Minibinder designs for a ribonuclease P protein component, round by round

The surface the binder covers combines two kinds of terrain. One part is a strand with exposed nonpolar side chains, along with backbone and small polar groups that can hydrogen-bond. The other is a helix rich in lysine, which gives that side a strong positive charge. A good partner has to satisfy both.

The target is the protein component of ribonuclease P from Sphingobacteriaceae, possibly one domain of it. In bacteria, this protein works with an RNA to trim precursor transfer RNAs. The structures here are computer models, and each gain or loss is a computed prediction, not a measurement of binding.

Target sequence: MNTFHKEERLCSRKYLDLLFKNGSSFLLYPFRISYLFVPEAAAFPAQIVINVAKKRYKRAVDRNLLKRRTREVYRLHKQEFLYQHLAQPDRQLLLAVQFVGKQKYAFPFLEKKLCAALKKLTTSLEDVQGS

Starting design, a 91-residue minibinder: MSREEREAAIKQMIDIYAELMIEDGYSPALVRRLRRIFTSLGEAFLDDPDNFDYEAAAESGRVGGVSAREQKIIRMNTEGFVDQMKDLRDQ

In silico complex, binder last:
């Protein structure tokens, strides 16, 4: 079952500040991915915030549509493309996914690109761990 | 997708990457250097998208004077830019 619990949502101001101050980020258009591990033993291996740039989408209805689509892609694919690759139970990944695209892309495009971005992230984490 | 549409998309992408690198605290000199690299890659892609060497292009993000962590992130961003060029080719 593809769920999305409140504990999977990144809401802590302390952790958001740490993520954006100390985290790493990369762009796989249309998504900017920011990430940081923290020493947290939690029920879920990651916490995520999903944002859409207000500068690029001035209408709230457009931002909410893109957020909803992005959240649904994450809900459906997080186990396969992220959680099963997070091997350490004593740390938790803080993740920010920011949509920076110039168009209101449909779900299949967002699905392809977010899954690719999560795969790129986990491959990068495994390289550090395995090399 | 026409050449003109691809060119406009690439220029827009370079601007997005540059803006985000500035937000991430990259020095103006480093951002200018990466702009030149991405511009050069985009021009080569537009010239011959079907024969463009996407793997070699992904390696073009090597720059001196940055930490190992920064170089890794720059490489990931270069790979993302190349991925976008593949998407434009397939349209």
């Amino acid at each position: 079952m593809n769920t999305f619990h409140k504990e999977e949502r990144l809401c802590s101001r302390k952790y958001l500040d740490l993520l954006f101050k100390n985290g790493s980020s990369f762009l796989l258009y249309p998504f900017r991915i920011s990430y940081l591990f923290v020493p947290e033993a939690a029920a879920f291996p990651a916490q995520i915030v999903i944002n859409v740039a207000k500068k690029r989408y001035k209408r709230a209805v457009d931002r909410n549509l893109l957020k909803r689509r992005t959240r649904e892609v994450y809900r459906l694919h997080k186990q396969e493309f992220l959680y099963q690759h997070l091997a350490q139970p004593d740390r938790q990944l803080l993740l920010a996914v920011q949509f920076v695209g110039k168009q209101k892309y449909a779900f299949p495009f967002l699905e392809k690109k977010l899954c690719a971005a999560l795969k790129k992230l986990t491959t990068s984490l495994e390289d550090v761990q395995g090399s | 997708m026409s050449r003109e549409e691809r060119e406009a998309a690439i220029k827009q992408m370079i601007d997005i990457y540059a803006e985000l690198m500035i937000e991430d605290g990259y020095s103006p000199a480093l951002v200018r250097r990466l702009r030149r690299i991405f511009t050069s890659l985009g021009e080569a892609f537009l010239d011959d998208p079907d024969n463009f060497d996407y793997e070699a292009a992904a390696e073009s993000g090597r720059v001196g004077g940055v930490s190992a962590r920064e170089q890794k992130i720059i490489r990931m961003n270069t790979e993302g830019f190349v991925d976008q060029m593949k998407d434009l080719r397939d349209q």

On the target, the strand side includes Ser24, Ser25, Phe26, Leu27, Leu28 and Arg32, with Tyr29 and Lys102 in nearby loops. The helix side includes Lys112, Lys113, Lys120 and Ser124. The binder meets them mainly with its first and fourth helices. In helix 1, Tyr17 and Leu20 reach target Leu27, while Glu23 and Asp24 pair with target Arg32. In helix 4, Arg69 and Asn77 hydrogen-bond to the strand side, Met76 covers target Phe26, and Glu79, Asp83 and Asp87 face the lysines. Each round changes the current lead, which begins as this starting design.

Round 1. The replacement is Glu19 to Arg, in helix 1, and it brings a predicted loss. Glu19 forms salt bridges with target Lys55 and Arg56. Arg19 instead places a positive charge close to Arg56, so repulsion between like charges probably contributes. The starting design remains the current lead.

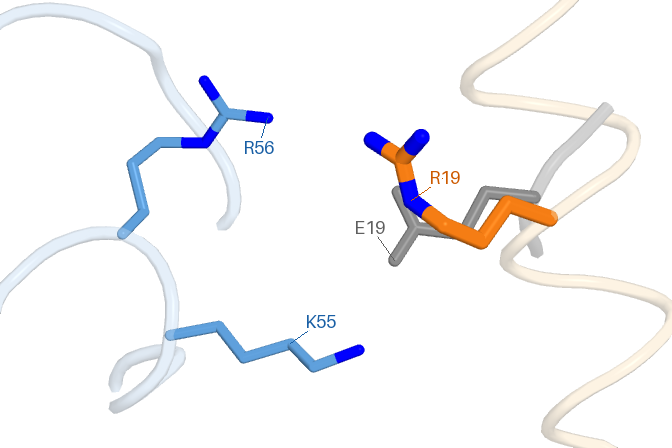
Glu19 to Arg, with the old side chain in gray, the new one in orange and target residues Lys55 and Arg56 in blue. The close-ups each come from a single predicted structure, whose polar contacts are dashed; the text counts only contacts that most of the models share.

Round 2. Arg69 to Met, in helix 4, gives a large predicted loss. Arg69 hydrogen-bonds to the backbone of target Asn22 and Gly23 and to Ser24. Met69 makes only slight contact with Ser24. The likely reason is that methionine's nonpolar side chain cannot replace those hydrogen bonds. The replacement is dropped.

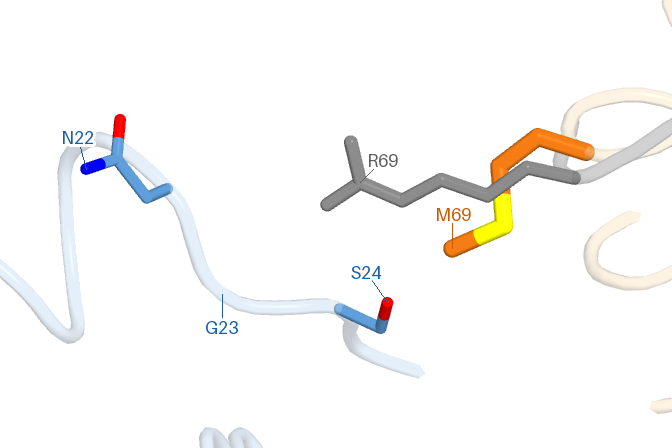
Arg69 to Met, beside target residues Asn22, Gly23 and Ser24.

Round 3. Glu79 to Gln, in helix 4, is a large predicted loss. Glu79 has a salt bridge with target Lys120, whereas the model does not place Gln79 reliably. That leaves the size of the drop without a clear explanation in the contacts. Glu79 stays in the current lead.

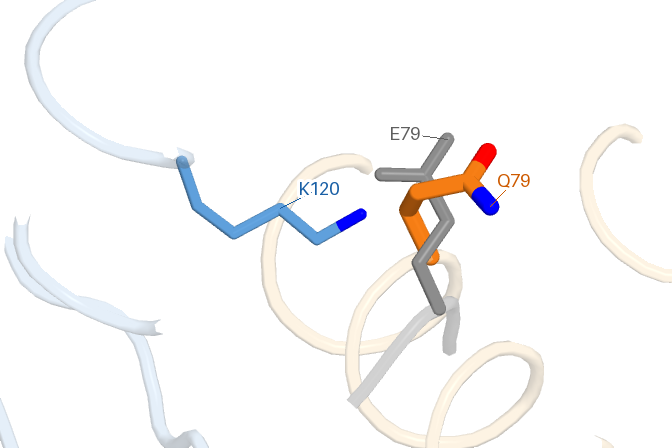
Glu79 to Gln, near target residue Lys120.

Round 4. Met13 to Asp, in helix 1, produces a predicted loss. Met13 rests against target Tyr29; Asp13 turns to a salt bridge with target Lys102. Nearby, the binder's Ile16 also loses its contact with Tyr29. A plausible reading is that the new charge pair does not make up for less nonpolar contact around the tyrosine. Met13 is kept.

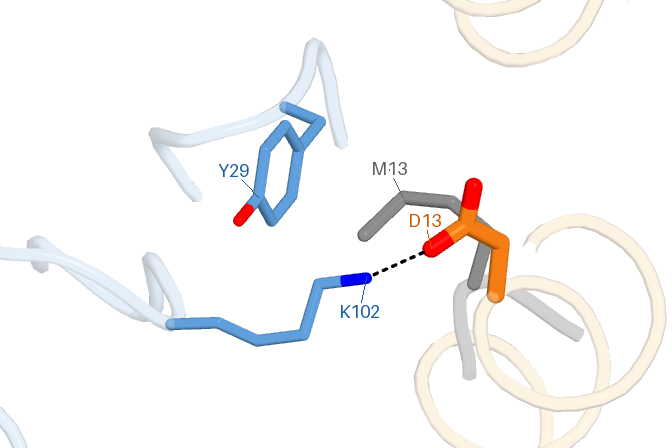
Met13 to Asp, with target residues Tyr29 and Lys102.

Round 5. Two replacements arrive together in helix 1, Ala9 to Lys and Gln12 to Glu, and the pair gives a predicted gain. Neither Ala9 nor Lys9 has a steady contact with the target. Residue 12 lies against target Lys102 both before and after. The contacts therefore do not explain the gain, and the pair cannot be split into separate credits. Both replacements enter the current lead.

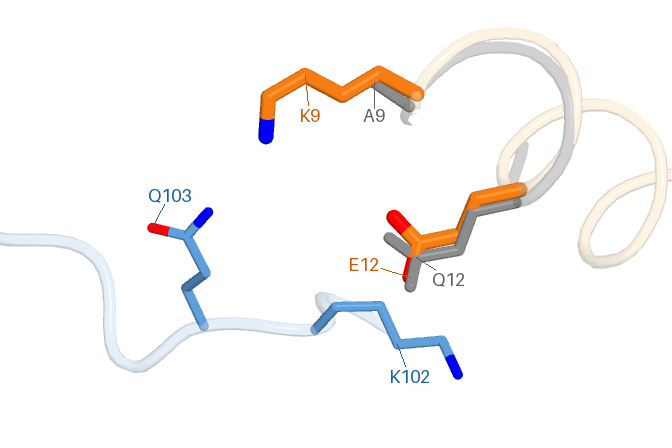
Ala9 to Lys and Gln12 to Glu, with target residues Lys102 and Gln103.

Round 6. Tyr17 to Phe and Asp24 to Pro, both in helix 1, together cause a large predicted loss. Tyr17 touches target Leu27 and hydrogen-bonds to its backbone, while Asp24 has a salt bridge with target Arg32. Neither new side chain is modelled with confidence. Phenylalanine lacks tyrosine's hydroxyl and proline lacks aspartate's charge, so either change could matter; nothing here separates them. The current lead is unchanged.

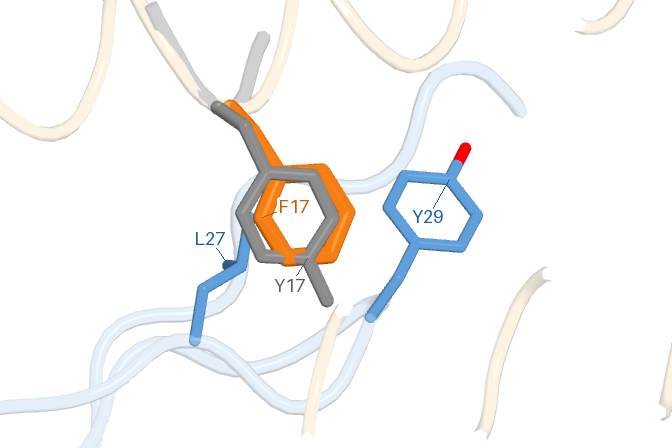
Tyr17 to Phe, from the paired replacement, beside target residues Leu27 and Tyr29.

Round 7. Leu20 to Phe, in helix 1, yields a predicted gain. Leu20 touches target Leu27 and Arg32. Phe20 keeps both and extends to Ser25 and Phe26. The larger aromatic side chain probably suits this partly nonpolar patch because it covers more of it. Phe20 joins the current lead.

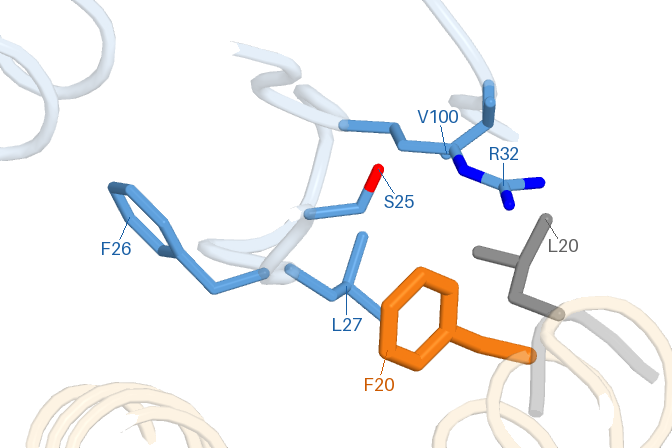
Leu20 to Phe, with target residues Ser25, Phe26, Leu27, Arg32 and Val100.

Round 8. Glu79 to Ala, in helix 4, is a predicted gain. The salt bridge from Glu79 to target Lys120 disappears, and the small Ala79 sits against that lysine instead. The binder's Glu59, in helix 3, now pairs with Lys120, which may offset the lost charge. Since glutamine did badly here on an earlier lead, removing the charge is not the whole story. Ala79 is carried forward.

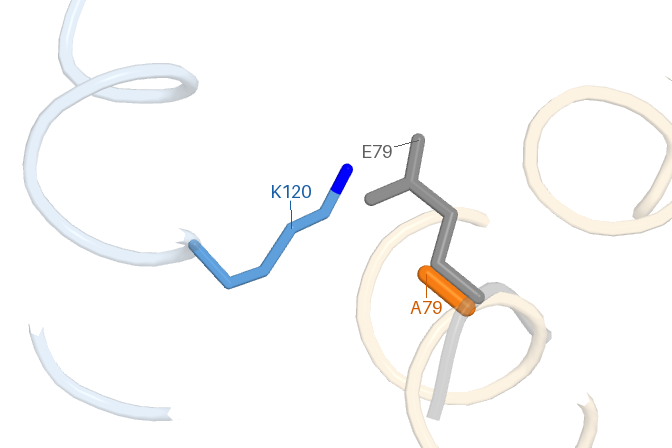
Glu79 to Ala, near target residue Lys120.

Round 9. Phe20 to Leu, in helix 1, results in a large predicted loss. It undoes round 7 in the newer lead: Leu20 still touches target Leu27 and Arg32 but gives up Ser25 and Phe26. Lower coverage by the smaller side chain is again the likely reason. Phe20 stays.

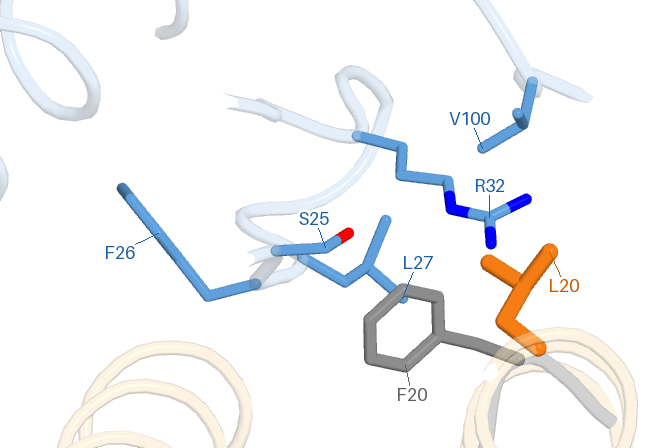
Phe20 to Leu, with target residues Ser25, Phe26, Leu27, Arg32 and Val100.

Round 10. Asn77 to Phe, in helix 4, is a large predicted loss. Asn77 touches target Phe26 and hydrogen-bonds to the backbone of Leu27. Phe77 contacts Ser25 and Phe26 but has no such hydrogen bond. It also coincides with the binder's Phe20 leaving those same two residues, so the bulky newcomer may be crowding it. Asn77 remains.

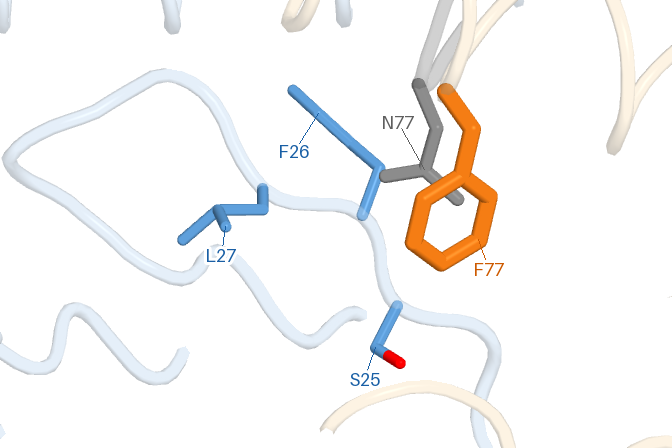
Asn77 to Phe, with target residues Ser25, Phe26 and Leu27.

Round 11. Asn77 to Asp, at the same position, brings a predicted loss. Asp77 preserves both the contact with target Phe26 and the hydrogen bond to the backbone of Leu27. Yet Phe20 again moves off Ser25 and Phe26. That shared shift may be what hurts, though the contacts do not show why a similar-sized but charged side chain causes it. Asn77 is retained.

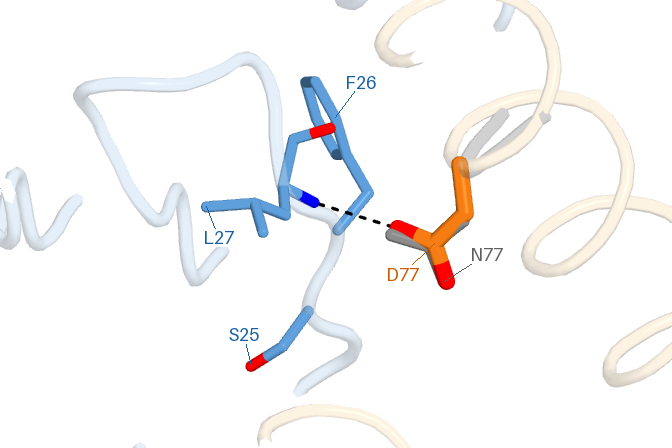
Asn77 to Asp, with target residues Ser25, Phe26 and Leu27.

Round 12. Met76 to Gln, in helix 4, gives a predicted loss. Met76 touches target Phe26, Lys120 and Ser124. Gln76 loses the lysine contact but reaches Tyr35 and hydrogen-bonds to both Tyr35 and Ser124. Those additions do not rescue the prediction, perhaps because a polar side chain is a poorer neighbor for Phe26. Met76 stays in the current lead.

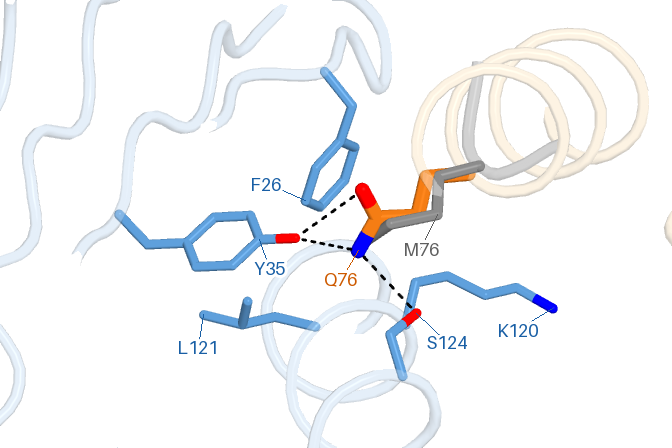
Met76 to Gln, with target residues Phe26, Tyr35, Lys120, Leu121 and Ser124.

Round 13. Asp87 to Glu, in helix 4, makes no real predicted difference. Both side chains form salt bridges with target Lys112 and Lys113, although Glu87 loses some close contact with Lys113. Keeping the negative charge probably accounts for the even result. The current lead keeps Asp87.

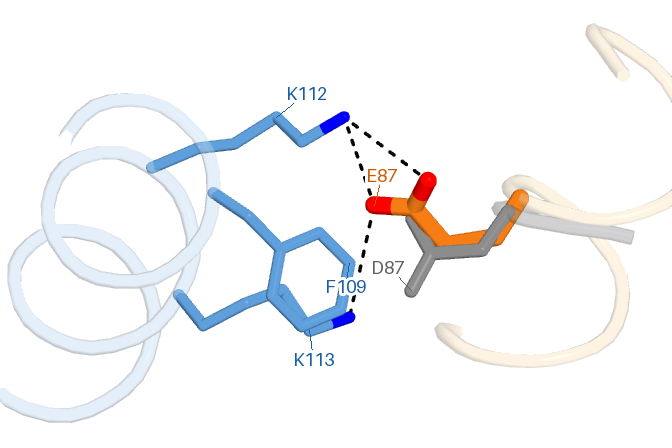
Asp87 to Glu, with target residues Phe109, Lys112 and Lys113.

Round 14. Glu59 to Asn, in helix 3, leaves the prediction essentially level. The salt bridge between Glu59 and target Lys120 goes, and Asn59 only grazes the lysine. This pairing appears to contribute little by itself. Glu59 is kept.

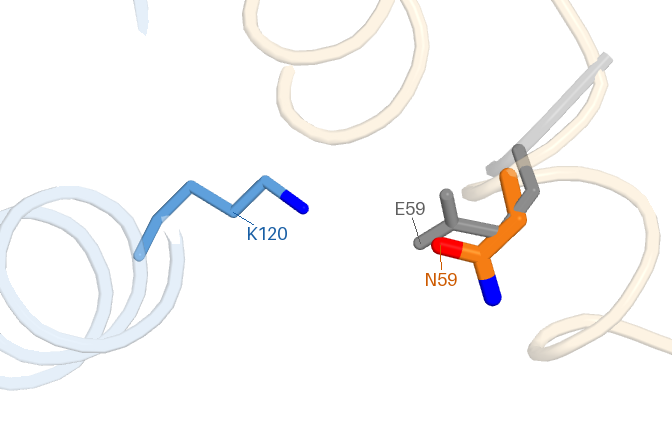
Glu59 to Asn, near target residue Lys120.

Round 15. Asp83 to Pro, in helix 4, causes a large predicted loss. Asp83 touches target Leu28 and has a salt bridge with Lys113; Pro83 has only faint contact with Leu28 and Lys120. Phe20 also loses Ser25, Phe26 and Arg32. Proline fits poorly within a helix, so a disturbed helix may explain changes this far apart. Asp83 stays.

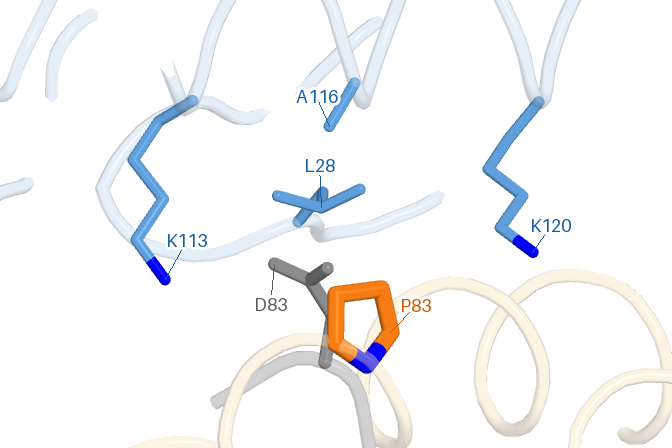
Asp83 to Pro, with target residues Leu28, Lys113, Ala116 and Lys120.

Round 16. Lys72 to Phe, in helix 4, is predicted to be neutral. Lys72 lies against target Ser124 and hydrogen-bonds to its backbone. Phe72 gives up that bond but touches both Ser124 and Val128. The added nonpolar contact may balance the lost hydrogen bond. Lys72 remains in the current lead.

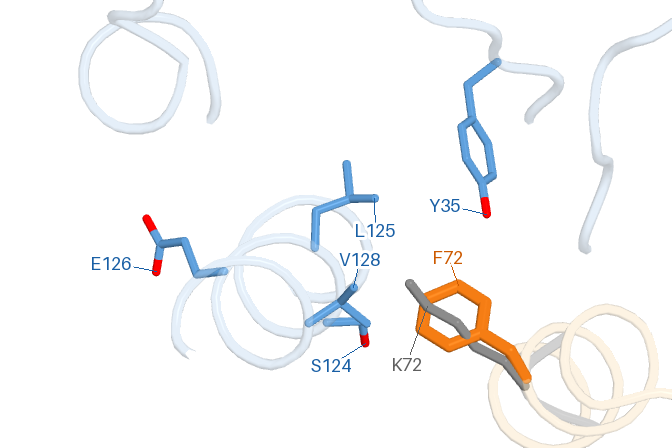
Lys72 to Phe, with target residues Tyr35, Ser124, Leu125, Glu126 and Val128.

Round 17. Glu59 to Asp, in helix 3, also leaves the prediction nearly unchanged. Aspartate keeps the charge but is shorter, and Asp59 has no steady contact with the target. As with asparagine, losing the salt bridge to Lys120 carries little predicted cost. Glu59 is retained.

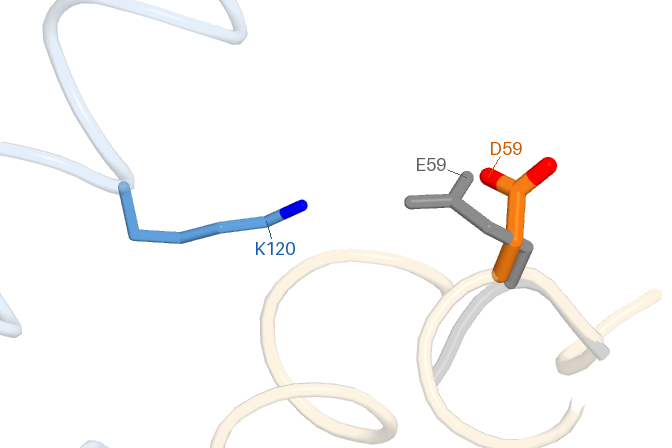
Glu59 to Asp, near target residue Lys120.

The overall best is the lead from round 8. It combines Ala9 to Lys, Gln12 to Glu, Leu20 to Phe and Glu79 to Ala, and shows a large predicted gain over the starting design.

Final design: MSREEREAKIKEMIDIYAEFMIEDGYSPALVRRLRRIFTSLGEAFLDDPDNFDYEAAAESGRVGGVSAREQKIIRMNTAGFVDQMKDLRDQ

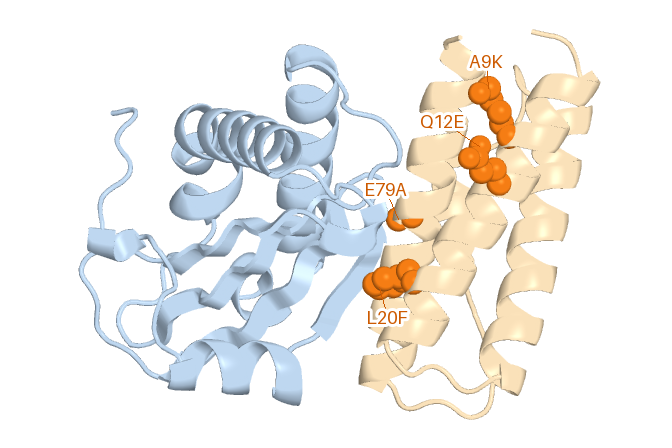
The whole final complex, with the target in pale blue, the binder in pale orange and the side chains that differ from the start as orange spheres.

What this target wants from a binder

On the strand side, the predictions favor a large aromatic side chain at position 20, over target Ser25, Phe26, Leu27 and Arg32; phenylalanine beats leucine in both directions of the swap. Position 77 favors asparagine, since phenylalanine and aspartate both lose. Position 76 favors nonpolar methionine over glutamine, and position 13 favors methionine over aspartate. At position 69, arginine's hydrogen bonds near target Ser24 are worth keeping.

On the lysine-rich side, acids at 83 and 87 match the target's charge. Glutamate works as well as aspartate at 87, but the only test at 83 is proline, which may harm the helix as well as remove the charge. Position 79 favors small alanine; glutamine fares badly there, though on an earlier lead. Positions 59 and 72 tolerate the changes tried.

Avoid arginine at 19, where target Arg56 is close. Lys9 and Glu12 are favored only as a pair. Tyr17 and Asp24 look worth keeping, but they were changed together, so their separate importance remains open.